Interviewer: How does a binder cover exposed hydrophobic strands while also suiting a neighboring loop full of acidic and polar groups? That is the problem at this site on a polymerase nucleotidyl transferase domain-containing protein from Bacteroidota.

The target sequence is MKNIYIFGSVVRGEVDQYSDIDLLLITDEFTDNINANKYSIYTPERIKELYIEGNPFAWHLYYESKIVYSSGQDFLIGLGKPAKYNNCKSDLIKFKKLFDDSIISIQSNDFSLIFDFAMIFLAIRNFATCYTLSFYTNPIFSRKAFERLYDYPLKLDERVKELLMMSRISSTRGINYDIKEEYLSLFNMEVQKIESWFNEILENYESRV

The starting minibinder is RILFRRELPENVVLSLIDGELVVRAGSSPVAQRIASAIEQLIELSRDMSESEKLEYAEEVAEQLSWIRVLN

Folding the sequences together gives this model.
């Protein structure tokens, strides 16, 4: 069994020079000549598990994937809708902790700045996405999810957004990125805004459940 | 012989020539990102018959025709 999907930003039509086009391979026959670093590769059984869990990745595929090849039937359509996403509180707390730990790391040394900023980007984006998956009719899976929340938009200086995004790209692709001192200073001026954003959502989350 | 040719956003061209899928693109950074993804999709087609490659190319071109380039 072999199914090939494209997913994520390419399905949204949002491609820039920094974008990867996300490719999903669902197969029960792994071969050594497939580079796992190029593809999201899953067995049919693992995808079913994610659907049964109501995992955010299963929901991402449900909303933002398109098949380009099947050796038989479209596997994802056959699964239908994922189960309800029930881990929101736990996930929001996890991503807030990731942000906090990354801030502590930045304050403690300067040898891991690219990784720390990459983790901050991941924390902010995934926190926003998980929030929308629980509370919006149309969840937001974009890298810009944090600024697109209608009730709690996080608005950052463009240079701070570039710092975070480029650090994430550098960390995931292993390419070089030199942090500009000006951007680092701007980030430090916006840290409290980011922390207030996390805390406000978490406090209001308790009142909405 | 060319069995399939389709122009995609950023002047990226997907073709099926003499039983082989080929992608061509200009030097723009966005065009190169699109072409790189298509090269990966071509790699996954290695075991397809020519008729399967034709259907695959049509579907790939259809799904990528809606890409809007962000500056």
């Amino acid at each position: 069994m072999k199914n090939i999907y494209i997913f994520g930003s390419v399905v949204r039509g949002e491609v820039d020079q920094y974008s990867d086009i996300d490719l999903l391979l669902i197969t029960d026959e792994f071969t050594d000549n497939i580079n796992a670093n190029k593809y999201s590769i899953y067995t049919p059984e693992r995808i079913k598990e994610l659907y049964i869990e109501g995992n955010p990745f299963a929901w991402h595929l449900y909303y933002e994937s398109k098949i380009v090849y099947s050796s038989g039937q479209d596997f994802l359509i056959g699964l239908g809708k994922p189960a309800k996403y029930n881990n929101c509180k736990s996930d929001l707390i996890k991503f807030k902790k990731l942000f906090d730990d990354s801030i502590i790391s930045i304050q403690s040394n300067d040898f891991s700045l690219i990784f720390d900023f990459a983790m901050i980007f991941l924390a902010i984006r995934n926190f926003a996405t998980c929030y929308t998956l629980s509370f919006y009719t149309n969840p937001i899976f974009s890298r810009k999810a944090f600024e697109r929340l209608y009730d709690y938009p996080l608005k950052l200086d463009e240079r701070v957004k570039e710092l975070l995004m480029m650090s994430r790209i550098s960390s995931t692709r292993g390419i070089n990125y030199d942090i500009k001192e000006e951007y680092l200073s701007l980030f430090n001026m916006e840290v409290q805004k980011i922390e207030s954003w996390f805390n406000e959502i978490l406090e209001n989350y308790e009142s909405r459940v | 012989r060319i069995l399939f040719r389709r122009e995609l956003p950023e002047n990226v061209v997907l073709s099926l020539i003499d039983g082989e899928l080929v992608v061509r693109a200009g030097s723009s950074p966005v065009a190169q990102r699109i072409a790189s993804a298509i090269e990966q999709l071509i790699e996954l087609s290695r075991d397809m018959s020519e008729s399967e490659k034709l259907e695959y190319a049509e579907e790939v071109a259809e799904q990528l025709s809606w890409i809007r380039v962000l500056n």

Designer: The binder meets the site with two helices and nearby loops. Every structure and outcome here is computed, and none is measured in an experiment. Each design alters the parent sequence, meaning the best one so far.

Interviewer: Binder L44, on the first helix, touches target I4 and Y39, and its backbone hydrogen-bonds to K2. What does L44Y do?

Designer: Predicted affinity is lower, so leucine stays. The model cannot place this design reliably, which leaves it a guess that the ring is too bulky.

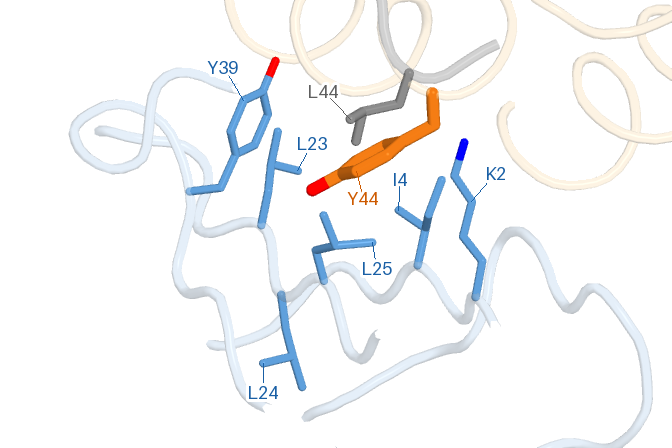
L44Y overlaid on the parent pose near target K2, I4 and Y39, with the old side chain gray, the new one orange and target residues blue. These views use one predicted model apiece and draw its polar contacts as dashes; only those that persist from model to model count as bonds in the text.

Interviewer: On the same helix, R33 contacts target Q17, hydrogen-bonds to the S19 backbone and forms a salt bridge with D20, close to R173. What about R33W?

Designer: It is predicted to boost binding greatly and becomes the parent sequence. Tryptophan keeps the Q17 contact and S19 hydrogen bond while reaching target V10, V15 and I21. Burying those hydrophobic groups, and removing a positive charge near R173, probably outweighs the lost salt bridge.

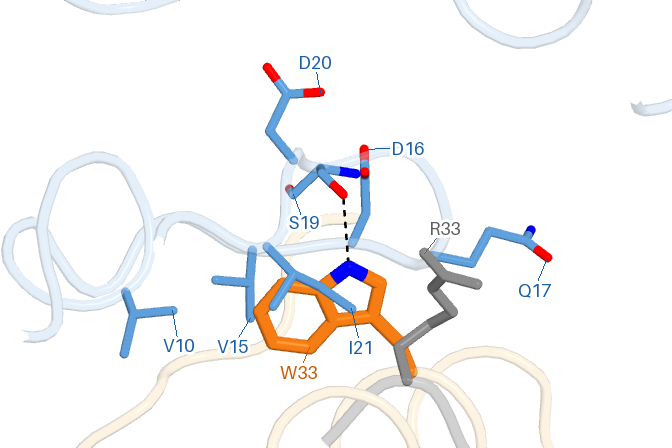
R33W among target V10, V15, Q17, S19, D20 and I21.

Interviewer: Nearby, binder V30 now only grazes target D16 and Q17. How does V30Y fare?

Designer: It underperforms badly in silico and is dropped. Tyrosine lies against both residues, but binder W33 loses target I21, P29 loses Q17 and Q40 loses L23. Accommodating the ring may displace the helix.

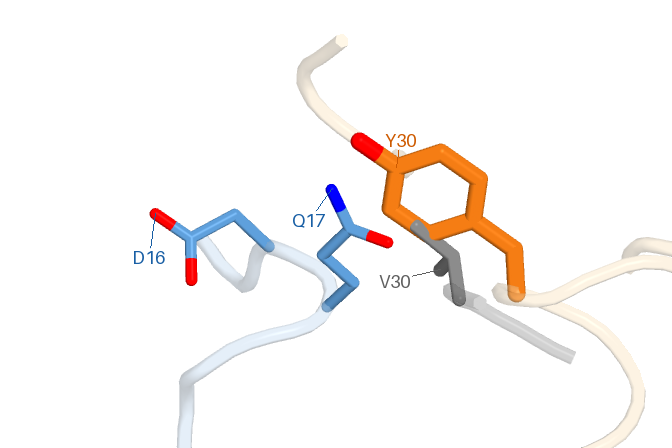
V30Y beside target D16 and Q17.

Interviewer: Y56, on the binder's second helix, rests on target strand residues I4, V68 and Y69. And Y56L?

Designer: That design is far less likely to bind, by the model, so tyrosine remains. No dependable pose emerges, though leucine may cover too little of the strands.

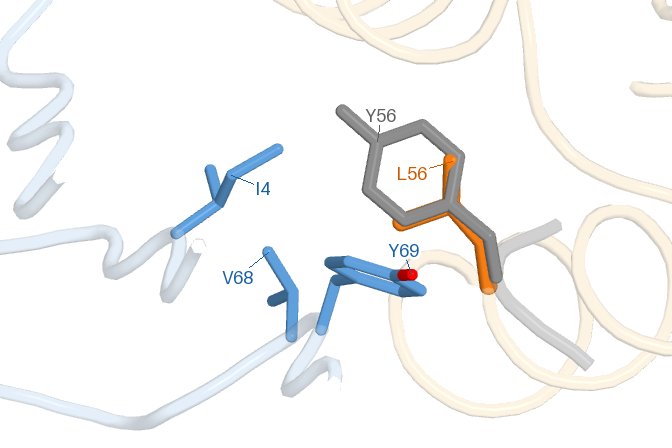
Y56L with target I4, V68 and Y69.

Interviewer: Binder E43, on the first helix, makes a salt bridge to target K38 and both touches and hydrogen-bonds to Y39. What happens with E43W?

Designer: Predicted affinity is much lower, and glutamate is kept. Tryptophan reaches target N33, I34 and Y39, but glutamate's polar bonds vanish, as does the salt bridge from binder D47 to target K2. The added surface apparently cannot replace them.

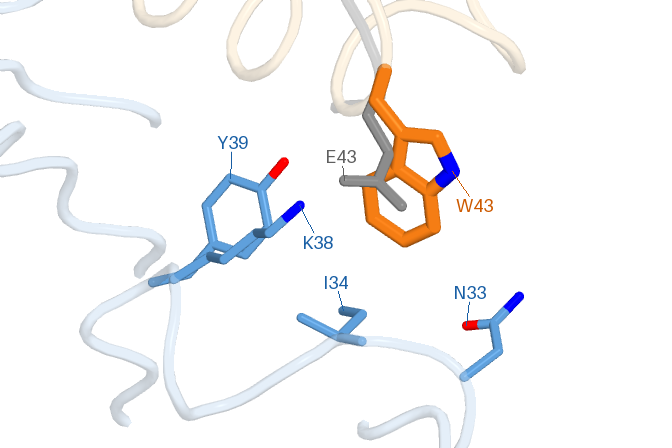
E43W near target N33, I34, K38 and Y39.

Interviewer: Back at binder Y56, over target I4, V68 and Y69, what does Y56I give?

Designer: The mutation is predicted to be strongly deleterious and is set aside. There is no trustworthy pose to interpret, but the leucine and isoleucine results together suggest a need for tyrosine's broad ring.

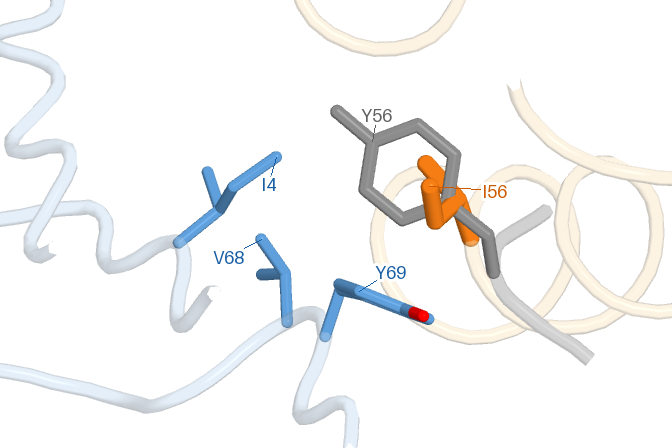
Y56I with target I4, V68 and Y69.

Interviewer: E59, on the binder's second helix, leans on target V68. What about E59N?

Designer: It outperforms the parent sequence in silico and is carried forward. Asparagine still touches V68 and adds a hydrogen bond to its backbone. The short amide seems well suited to an exposed strand backbone.

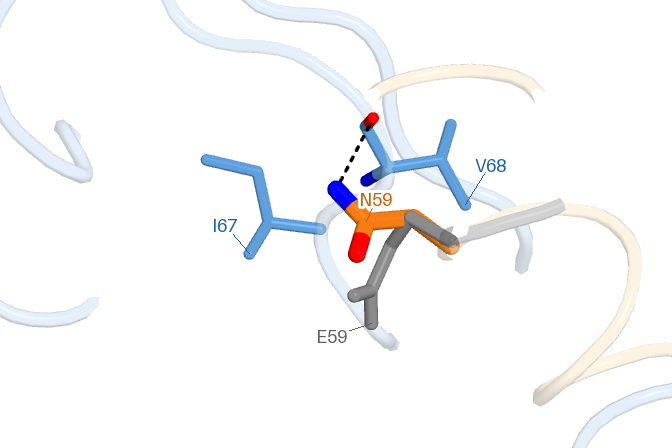
E59N beside target I67 and V68.

Interviewer: A turn along, binder Q63 contacts target I6 and K66. How does Q63V compare?

Designer: It is predicted to diminish binding, so glutamine stays. Valine keeps both partners, so local contacts do not explain the result. Elsewhere, binder Q40 loses target K38 and L70 loses its packing against V15, perhaps because a beta-branched residue in the helix shifts the fit.

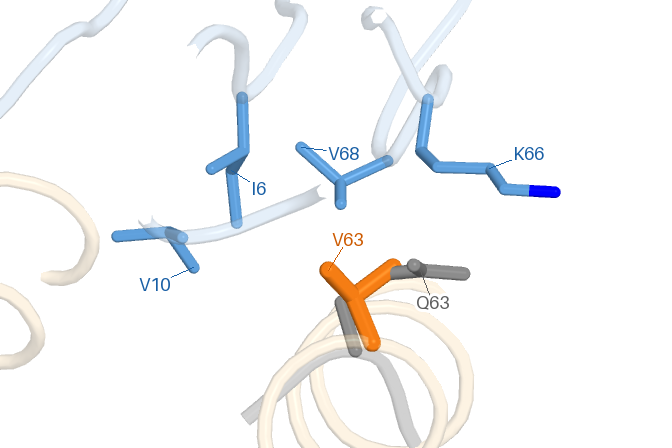
Q63V near target I6, V10, K66 and V68.

Interviewer: Binder W66, at the end of that helix, just brushes target G13. What does W66N do?

Designer: Predicted affinity is higher, making this the new parent sequence. Asparagine has no persistent target contact, but binder L64 now meets target V10. Removing a bulky, little-used ring may let the helix settle, an indirect explanation at best.

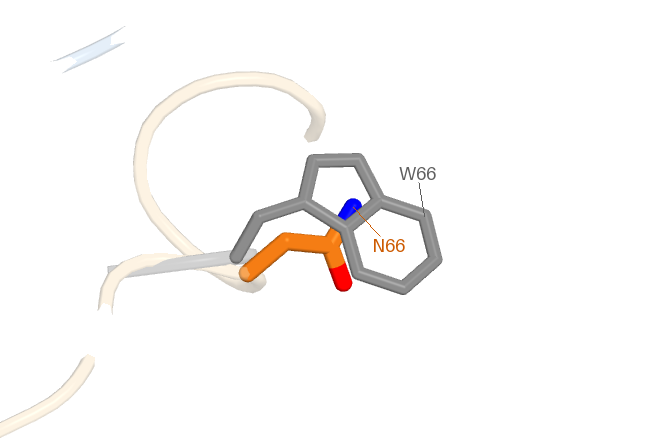
W66N, with no target residue near enough to be drawn.

Interviewer: With those asparagines in place, binder Y56 still covers target I4, V68 and Y69. What does Y56L do in this background?

Designer: It again underperforms by a wide margin and is not kept. Here leucine is modelled touching only V68, which supports the idea that the ring is needed to span the strands.

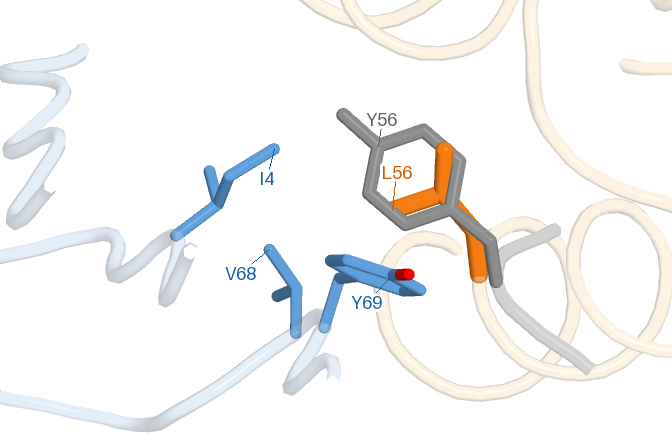
Y56L in the updated parent sequence, with target I4, V68 and Y69.

Interviewer: M48, in the loop between the binder's helices, touches target Y69. And M48F?

Designer: The mutation is predicted to be neutral, so methionine remains. Phenylalanine keeps Y69 and adds target K2. Either hydrophobic side chain seems sufficient.

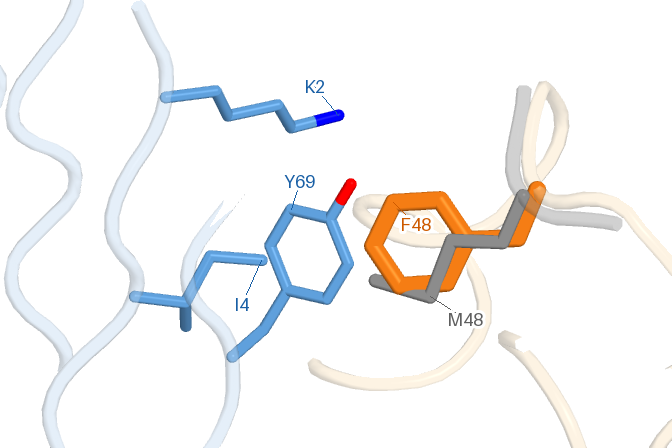
M48F near target K2, I4 and Y69.

Interviewer: In the binder's tail, L70 lies against target E14 and V15 and pairs backbone to backbone with V15. What about L70V?

Designer: Predicted affinity is about the same, and the parent sequence stands. Valine loses the packing against V15 but retains E14 and the backbone hydrogen bond, which may matter more than side-chain length.

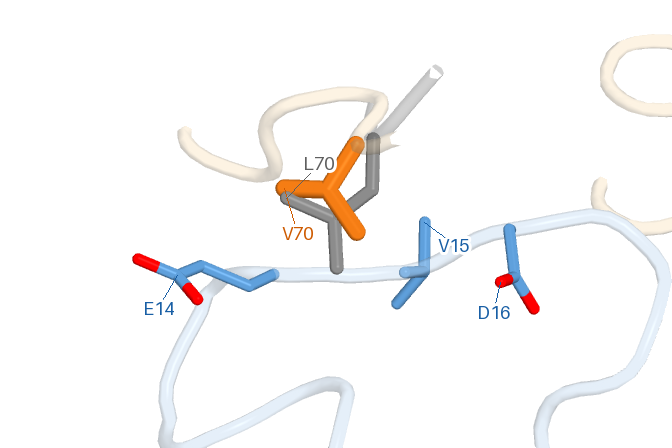
L70V alongside target E14, V15 and D16.

Interviewer: Binder L44 still contacts target I4 and Y39, with its backbone bonded to K2. How does L44I fare?

Designer: It is predicted to diminish binding sharply, so leucine is retained. Isoleucine keeps those contacts and even adds target L25, yet the salt bridges from binder E43 to target K38 and binder D47 to target K2 disappear. As tyrosine also underperforms in silico, leucine's particular shape may be what positions its neighbors.

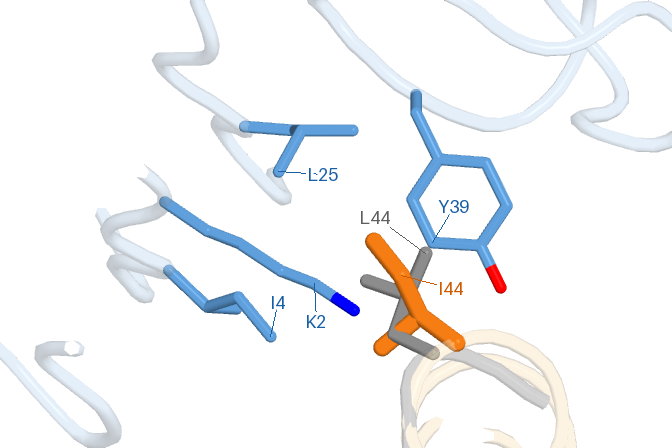
L44I among target K2, I4, L25 and Y39.

Interviewer: Binder I67, in the loop after the second helix, sits against target V10 and V15. What does I67L do?

Designer: The design is about as likely to bind, by the model, and isoleucine stays. Leucine keeps both contacts and adds target G13, so this patch seems to accept either shape.

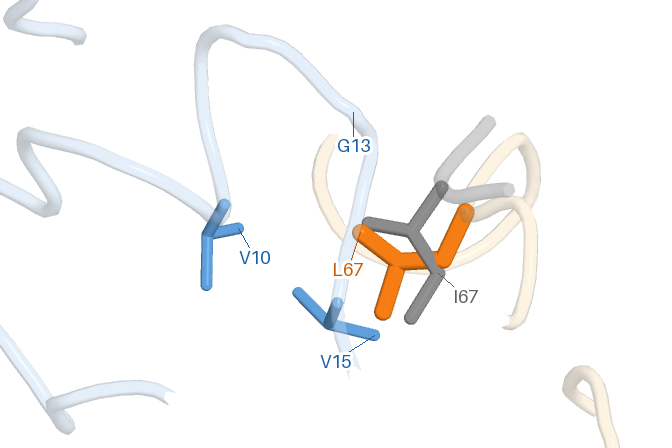
I67L near target V10, G13 and V15.

Interviewer: And I67N, replacing that same isoleucine against target V10 and V15?

Designer: Predicted affinity is far lower, and the mutation is dropped. Asparagine hydrogen-bonds to the V10 backbone and touches G13, but gives up the hydrophobic contacts. Binder L64 also loses V10, and binder R68 loses its backbone bonds to target G13 and V15. A nonpolar anchor probably holds the tail in place.

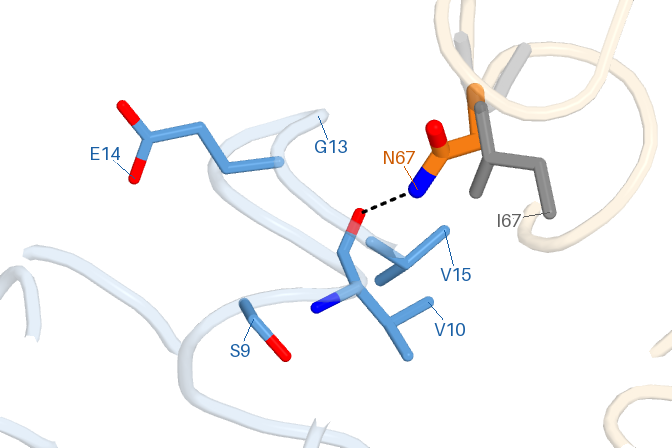
I67N near target V10, G13, E14 and V15.

Interviewer: Which design is best overall?

Designer: The one carrying R33W, E59N and W66N, which has a confidently modelled interface and far outperforms the start in silico.

Its sequence is RILFRRELPENVVLSLIDGELVVRAGSSPVAQWIASAIEQLIELSRDMSESEKLEYAENVAEQLSNIRVLN

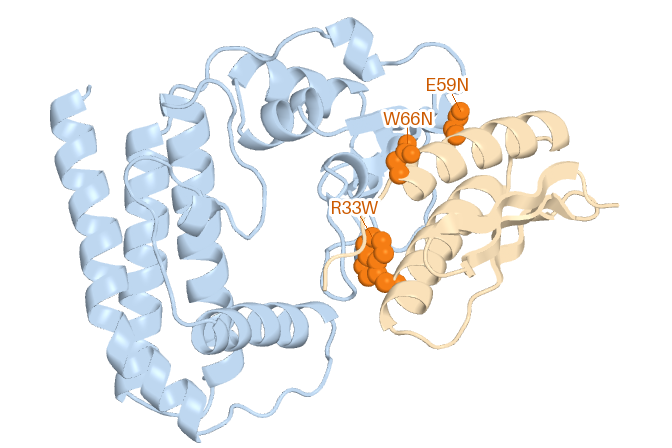
The final complex, with the target pale blue, the binder pale orange and the R33W, E59N and W66N side chains as orange spheres.

Interviewer: So what does this target want from a binder?

Designer: The predictions favor well-fitted hydrophobic anchors: tryptophan at binder position 33 against target V10, V15 and I21, tyrosine at 56 across the strands, leucine at 44, and isoleucine or leucine at 67. Around these they favor glutamate at 43 facing target K38, asparagine at 59 bonding to the target's V68 backbone, glutamine at 63, asparagine over tryptophan at 66, and a tail whose backbone pairs with the target loop. Position 48 tolerates phenylalanine, and 70 tolerates valine.

They disfavor large rings at 30, 43 and 44, beta-branching at 44 and 63, aliphatic replacements at 56 and a polar amide at 67. In these models, a new local contact seldom pays when established ones are lost elsewhere.